# Nanobody design against a bacterial nitrate reductase molybdenum cofactor assembly chaperone

Target chaperone: MKDTYALIAELWCSPPETDTEREEIKHDAEKVVERLKSTDEEIVTLLSRFLRENAISEEDYIDLFELEPQCPLYLGSHTYDEPKTCANAAVSDRNGYMIELVGIYKHFGQKLDGKELPDYLPLMVDFLSLTAESKDDPVRDKLIREYFLPFLPPMRSRLEELKTPYLYLLDALEKVVNVELKTQPQP

Starting nanobody, numbered sequentially like the target: QVQLQESGGGLVQPGGSLRLSCIASGRNALIRTMGWFRQVPGKERTFVSGIRLLLGFPYYVNSVKGRFTISRDRAKNTVYLQMNSLKPEDTAVYYCAADVLLGDPLYWGQGTQVTVSS

This is the structural model for those sequences.
Amino acid sequence: MKDTYALIAELWCSPPETDTEREEIKHDAEKVVERLKSTDEEIVTLLSRFLRENAISEEDYIDLFELEPQCPLYLGSHTYDEPKTCANAAVSDRNGYMIELVGIYKHFGQKLDGKELPDYLPLMVDFLSLTAESKDDPVRDKLIREYFLPFLPPMRSRLEELKTPYLYLLDALEKVVNVELKTQPQP
Amino acid sequence: QVQLQESGGGLVQPGGSLRLSCIASGRNALIRTMGWFRQVPGKERTFVSGIRLLLGFPYYVNSVKGRFTISRDRAKNTVYLQMNSLKPEDTAVYYCAADVLLGDPLYWGQGTQVTVSS
């Protein structure tokens, strides 16, 4: 589970600038996926399909996820309305969500360096990788059930509308999380 | 293959400071964590400090907590180890290490000597 979460977090990050570098990363990711074959066949199939079909350039990645994004990578932004005034910003539901996430990270001894918001999807997934061996901790379970899984459906709907290979990456992520919640993680 | 290049080692008096750097190149693998091990002649390499590149969460062995600080520059694929309040027992060859996703063995640098003596 730990390595699967870490791979998914890395695959959500911006691709490198050159075709050569993108092919090298794809090749390395394919090697990692091949080593996951004994874990779950559906997860391997979804990740392999993502790698085969995703040829996104850095420019298209920015268009999709970052600058005036078609699909923001911040989970709270899909569920909560953004405030229109400074006063509304202080009491927004998304700000409450992010405060809860910061508290969860602190529980595991982690302090964000301030470079990303706490609801940034690659950061949240990498945190699941970091804490994968703490599956018995009720705070980790609360993160998954209350602050992670319920926030994916609006993002899924957006990725479906856009018909992007990132839908397969999201499907793989949801499968990993659901396998963890239903069964003991494989060694 | 990931290639790691250390720099910043040297000779320093007790209580002094050094800053080690490690640059990763040849990015043929997905690096998860970078960090430092050290080795005294005749003994095994031991963990000193590590940091996750994406999140920036640092880890330290107890003997260096409060004296050493690890940091990263994700854009440059570089990690730094600021070593303050150096003691003679910190004398060792310091190796940069990188952990890749499902990369069973760690990748290692060539090592840089740190010597703390009066």

All structures and binding effects here are computed predictions, untested by experiment.

1. The first candidate changes the nanobody's leucine 30 to threonine in CDR1 and leucine 101 to tyrosine in CDR3. Leu30 rests against the target's Glu10, Asp28 and Ala29, and Leu101 against its Ala6 and Leu7. The candidate ranks lower than the starting sequence, which remains the working design. No reliable bound structure emerges, but threonine may be too short for one site, or tyrosine too bulky for the other.

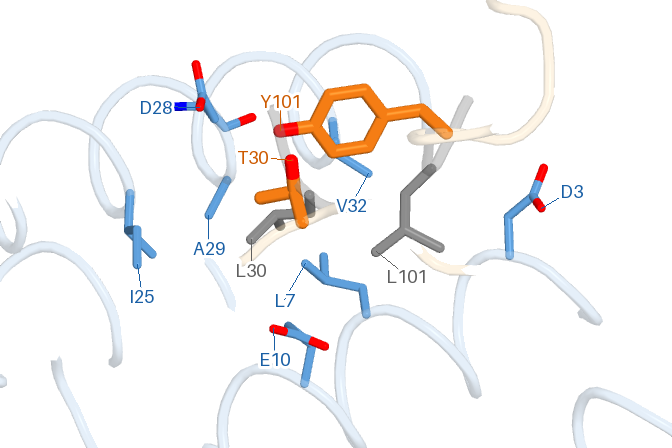
Leucine 30 to threonine and leucine 101 to tyrosine, overlaid on the earlier pose near target Leu7, Glu10 and Asp28, with old side chains gray, new ones orange and target residues blue. The close-ups each come from a single predicted structure, whose polar contacts are dashed; the description keeps to bonds found in a majority of the models.

2. In CDR2, leucine 55 goes to glutamine and phenylalanine 57 to leucine. Leu55 touches target Leu123 and Asp126, while Phe57 spreads across Gln110, Lys111, Leu112, Phe127 and Leu130. Computed binding goes down, and the nanobody's placement becomes uncertain. Both substitutions give up nonpolar surface, which could weaken the hold on this largely hydrophobic patch.

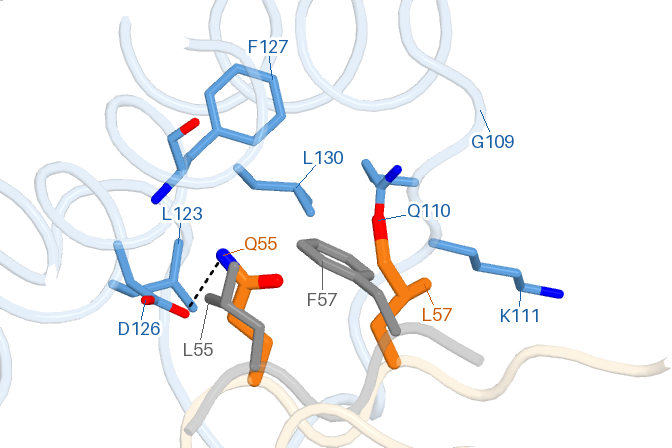
Leucine 55 to glutamine and phenylalanine 57 to leucine, with target Leu123, Asp126, Phe127 and Leu130.

3. This candidate takes asparagine 28 to serine in CDR1 and leucine 101 to glutamine. Asn28 only grazes the target's Asp28, whereas Leu101 lies on its Ala6 and Leu7. Predicted affinity decreases, with no dependable pose. A polar amide on those nonpolar side chains is the likelier cause, though the serine may contribute.

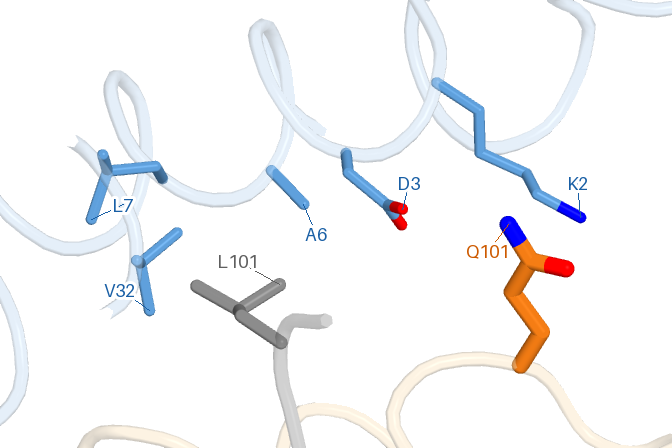
Leucine 101 to glutamine, overlaid on the earlier pose beside target Ala6, Leu7 and Val32.

4. The substitutions are phenylalanine 57 to tyrosine and, in CDR3, leucine 102 to methionine. Phe57 sits among target Leu112, Phe127 and Leu130. Leu102 contacts target Asp3, Val32, Arg35 and Leu36, and its backbone hydrogen-bonds to Arg35. The pair is expected to make a weaker binder, and the model cannot place it with confidence. Both changes are conservative, so at least one site may be sensitive to exact shape.

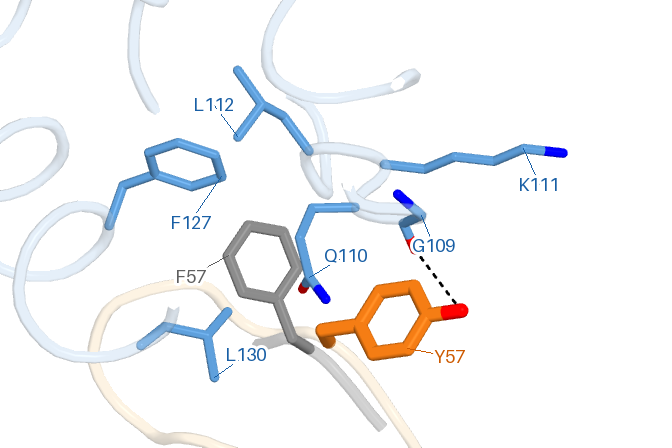
Phenylalanine 57 to tyrosine, with target Gln110, Leu112, Phe127 and Leu130.

5. Leucine 55 to threonine is paired with phenylalanine 57 to tyrosine. The original residues cover target Leu123 and the neighboring surface around Phe127. This candidate ranks lower and has no well-defined binding mode. Each substitution brings a hydroxyl to the patch, and burying one without a hydrogen-bond partner is generally costly.

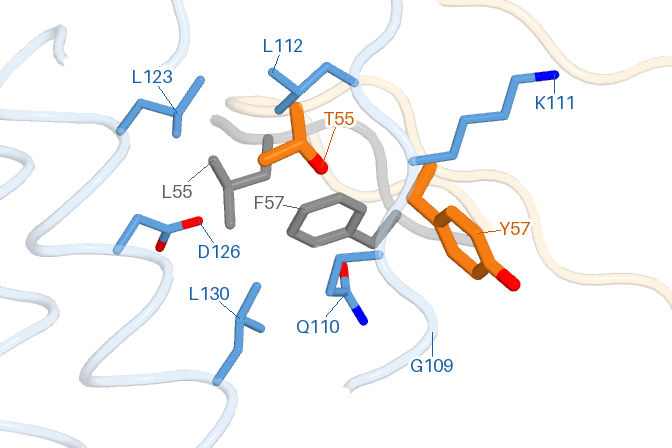
Leucine 55 to threonine and phenylalanine 57 to tyrosine, with target Leu112, Leu123, Asp126 and Leu130.

6. Within CDR1, arginine 27 goes to glutamine and leucine 30 to tyrosine. Arg27 brushes target Glu24 and Asp28, and Leu30 lies against Glu10, Asp28 and Ala29. Predicted affinity decreases, and the pose is unresolved. The ring may crowd the leucine's site, or removing a positive charge may reduce attraction to this acidic surface.

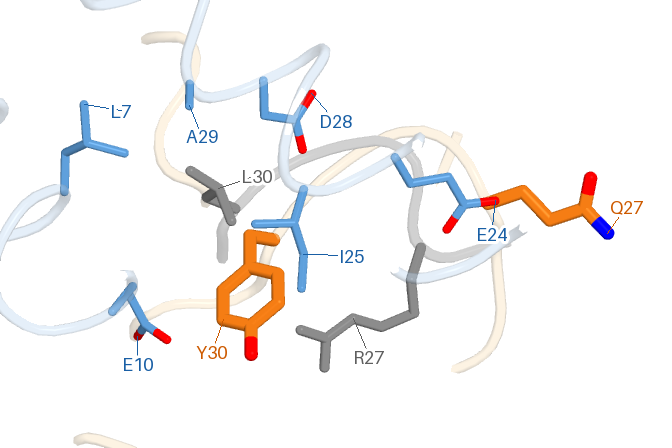
Arginine 27 to glutamine and leucine 30 to tyrosine, with target Glu10, Glu24, Asp28 and Ala29.

7. Next come arginine 27 to leucine and leucine 101 to glutamate. Arg27 is at the rim near target Glu24 and Asp28, and Leu101 covers target Ala6 and Leu7. Computed binding goes down, without a trustworthy complex to inspect. Glutamate plausibly suits neither the nonpolar contact nor the acidic residues around it, and the lost arginine could compound the mismatch.

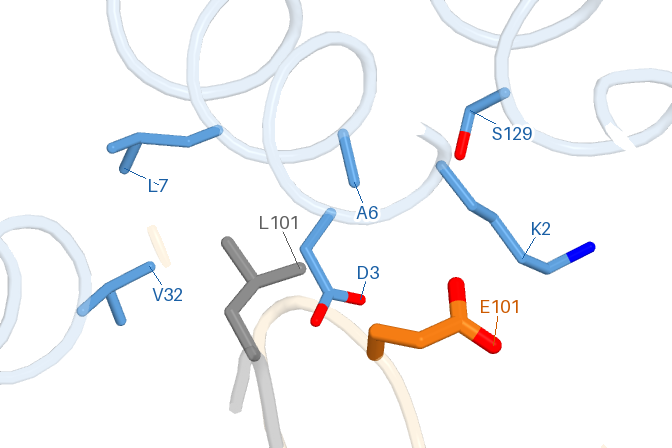
Leucine 101 to glutamate, with target Asp3, Ala6, Leu7 and Val32.

8. This candidate combines arginine 27 to asparagine with leucine 55 to aspartate. Arg27 has only glancing contact with the target, while Leu55 leans on its Leu123 and Asp126. The result ranks far lower and yields no convincing pose. Aspartate would remove hydrophobic packing and set a negative charge beside the target's Asp126, which may explain the size of the drop.

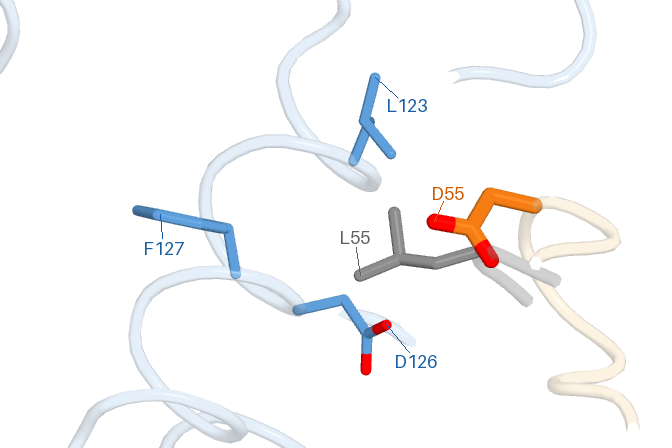
Leucine 55 to aspartate, with target Leu123, Asp126 and Phe127.

9. Here asparagine 28 goes to leucine and leucine 101 to methionine. Asn28 skims the target's Asp28, and Leu101 meets its Ala6 and Leu7. Computed binding is about unchanged, so the starting sequence stays the working design. The nanobody's Leu28 finds no lasting contact, while Met101 packs against target Leu7, Glu10 and Asp28. A flexible hydrophobic side chain of similar size appears acceptable at position 101.

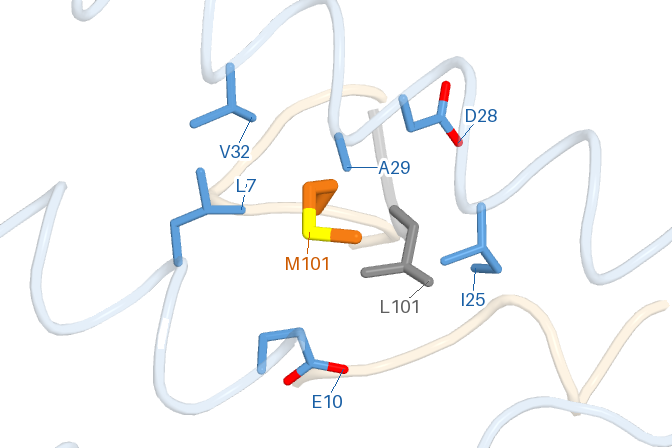
Leucine 101 to methionine, with the old binder overlaid on the new pose near target Leu7, Glu10 and Asp28.

10. Two CDR2 residues change, leucine 55 to arginine and tyrosine 59 to phenylalanine. Leu55 contacts target Leu123 and Asp126, and Tyr59 lightly touches Gln110 and Leu130. The candidate is expected to be a weaker binder, with an uncertain position on the target. Arginine could in principle pair with Asp126, but its charged tip may be a poor substitute for leucine against Leu123.

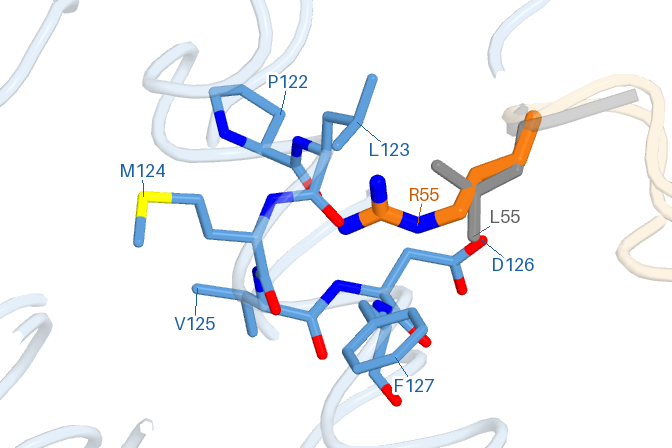
Leucine 55 to arginine, overlaid on the earlier pose beside target Pro122, Leu123 and Asp126.

11. Phenylalanine 57 to leucine now accompanies leucine 101 to arginine. Phe57 contacts the target's Gln110 to Leu112 loop along with Phe127 and Leu130, and Leu101 contacts its Ala6 and Leu7. Predicted affinity decreases, and no credible pose is found. The substitutions may disturb both hydrophobic contacts at once, shrinking one and putting a charge in the other.

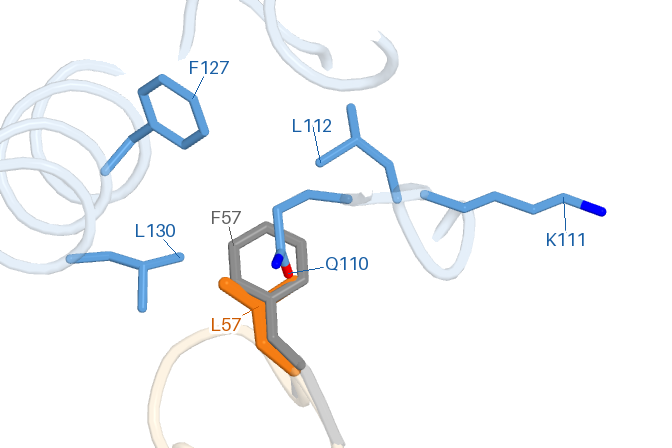
Phenylalanine 57 to leucine, overlaid on the earlier pose among target Leu112, Phe127 and Leu130.

12. The substitutions are arginine 52 to leucine in CDR2 and aspartate 104 to glutamate in CDR3. Arg52 forms a salt bridge with target Asp126 and rests on Leu130, while Asp104 pairs with target Arg35. The candidate ranks lower, and its binding mode is unclear. Leucine offers Asp126 no polar partner, and the longer glutamate may fit less well against Arg35.

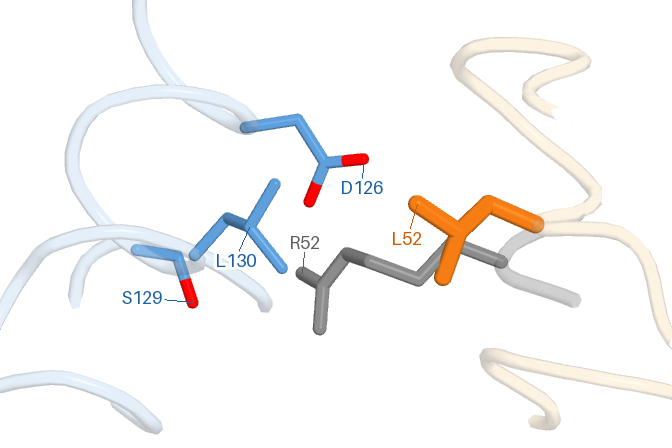
Arginine 52 to leucine, with target Asp126, Ser129 and Leu130.

13. This candidate takes leucine 30 to lysine and leucine 55 to asparagine. Leu30 adjoins target Glu10, Asp28 and Ala29, and Leu55 adjoins Leu123 and Asp126. Computed binding goes down, and the model settles on no firm placement. Any attraction between the lysine and the nearby acids seems insufficient to offset the loss of both leucines.

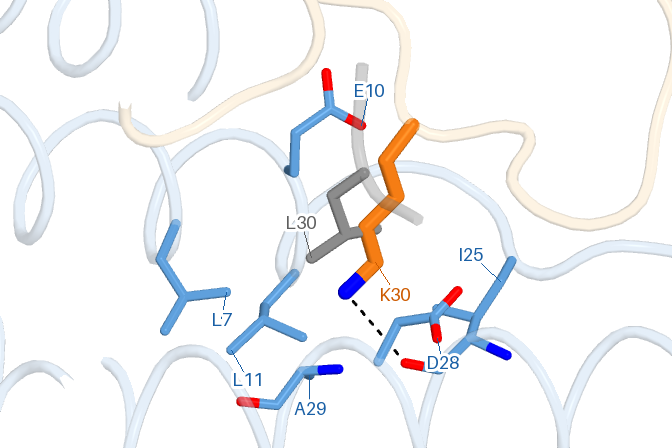
Leucine 30 to lysine, with target Leu7, Glu10, Asp28 and Ala29.

14. Alanine 29 goes to arginine in CDR1, and leucine 55 to methionine. Ala29 just reaches target Asp28, and Leu55 lies on Leu123 and Asp126. The candidate ranks far higher and becomes the working design. Met55 keeps the leucine's contacts and extends to target Tyr120 and Pro122. Nearby, the nanobody's Leu54 gains contact with target Glu10, and its Phe57 with Leu123 and Asp126. A longer, flexible nonpolar side chain probably seats CDR2 more snugly. Arg29 still only grazes Asp28, but its charge may help near this acidic region, so the gain cannot be assigned to methionine alone.

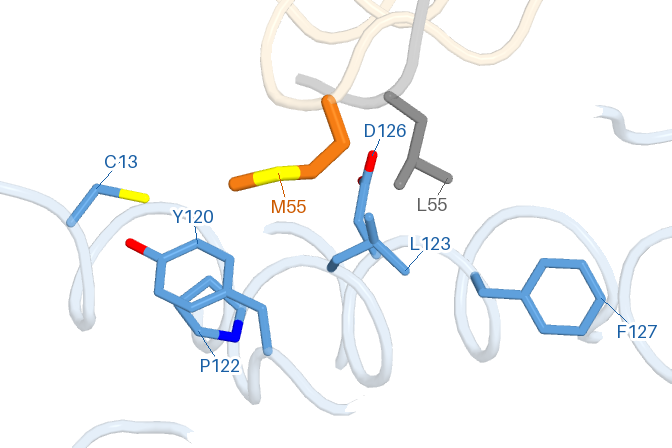
Leucine 55 to methionine, with target Tyr120, Pro122, Leu123 and Asp126.

15. With Arg29 and Met55 in place, CDR3 receives leucine 101 to arginine and glycine 103 to tyrosine. Leu101 covers target Ala6 and Leu7, and Gly103 makes slight contact with Arg35. This is expected to be a much weaker binder than the working design. Arg101 forms a salt bridge with target Glu10, Tyr103 has no consistent partner, and the nanobody's Leu30 loses its packing on Glu10 and Ala29. The salt bridge apparently fails to repay the lost packing, and replacing glycine may also strain the loop.

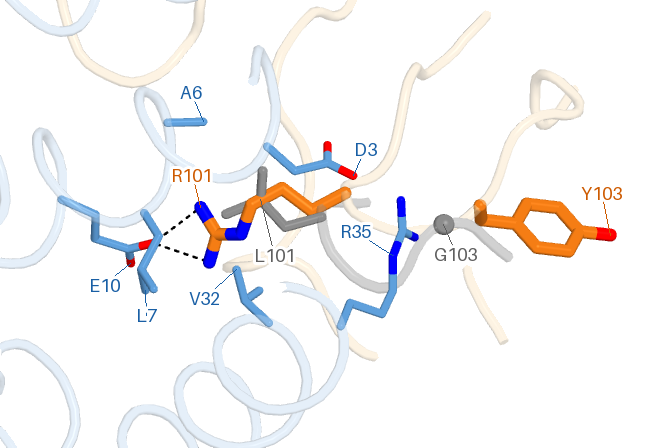
Leucine 101 to arginine and glycine 103 to tyrosine, with target Ala6, Leu7, Glu10 and Arg35.

16. Asparagine 28 to serine is combined with leucine 101 to serine. Asn28 sits at the edge of the target's Asp28, and Leu101 on its Ala6 and Leu7. Predicted affinity decreases sharply. The nanobody's Ser28 hydrogen-bonds to target Asp28, but Ser101 makes no stable contact, and neighboring Leu102 comes away from target Lys31 and Val32. The nanobody's Arg32 also leaves the like-charged target Lys2. Serine is probably too small and polar to hold CDR3 against the target.

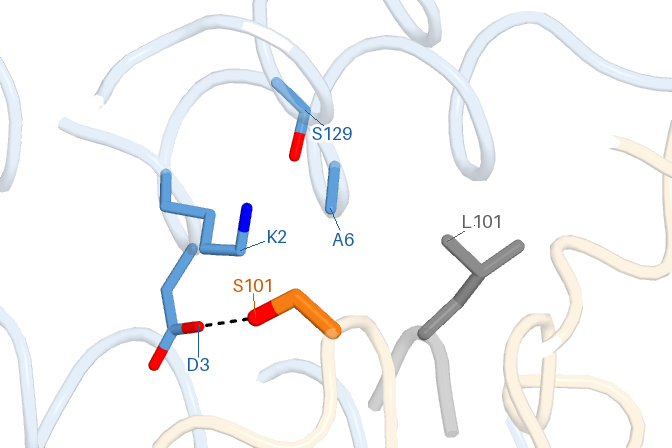
Leucine 101 to serine, with the old binder overlaid on the new pose near target Lys2, Asp3 and Ala6.

17. In CDR2, arginine 52 goes to serine and proline 58 to serine. In the working design, Arg52 forms a salt bridge with target Asp126, hydrogen-bonds to Ser129 and rests on Leu130, while the Pro58 backbone hydrogen-bonds to target Gln110. Computed binding goes up, and both substitutions are kept. Ser52 hydrogen-bonds to Asp126 and still touches Leu130, and Ser58 makes a backbone-to-backbone hydrogen bond with target Lys111. The nanobody's Phe57 gains contact with target Tyr105, Tyr59 with Gly109, and Asp99 with Lys2 through a salt bridge. In exchange, its Leu30 loses target Ala29, Leu54 loses Asp126, and Arg32 loses a salt bridge to Asp3. Unlike leucine, serine at 52 retains a polar partner for Asp126, and replacing proline frees a backbone NH. Either could underlie the gain.

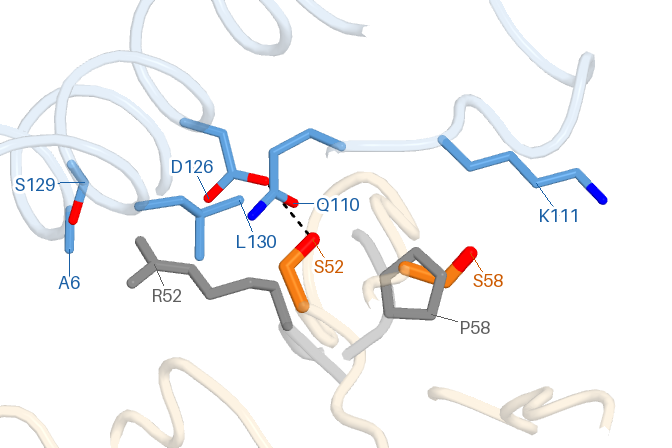
Arginine 52 to serine and proline 58 to serine, with target Gln110, Lys111, Asp126 and Leu130.

The best design is candidate 17, which carries Arg29, Ser52, Met55 and Ser58. It ranks far higher than the start and has a confidently modeled interface.

Final nanobody: QVQLQESGGGLVQPGGSLRLSCIASGRNRLIRTMGWFRQVPGKERTFVSGISLLMGFSYYVNSVKGRFTISRDRAKNTVYLQMNSLKPEDTAVYYCAADVLLGDPLYWGQGTQVTVSS

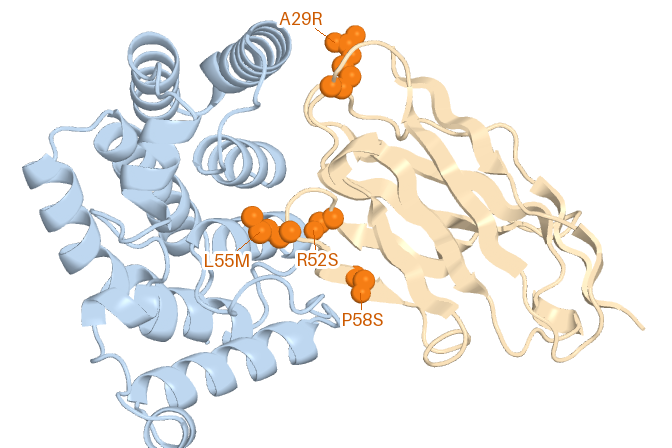
The final complex, with the target pale blue, the nanobody pale orange and the side chains that differ from the start as orange spheres.

The predictions favor a binder that covers two hydrophobic areas of this target. On the first, CDR2 places a long nonpolar residue, Met55, against target Tyr120, Pro122 and Leu123, and an aromatic ring, Phe57, among Tyr105, Leu112, Phe127 and Leu130. On the second, CDR3 places Leu101 on target Ala6, Leu7 and Val32, with Leu102 also on Val32. Methionine appears tolerable at 101. The nanobody's Leu30 and Leu54 add packing around target Glu10.

Polar contacts surround these areas. The favored design has a small hydrogen-bond donor at 52 for target Asp126 and a backbone at 58 that pairs with target Lys111. Its Asp99 forms a salt bridge with target Lys2, and its framework Arg72 and Arg74 do so with Asp113 and Glu10.

The predictions argue against polar or charged residues at nanobody positions 55 and 101, even where a salt bridge is within reach, and against the replacements tried for Leu30 and Phe57. Because every substitution was made as part of a pair, these preferences are inferred from recurring patterns.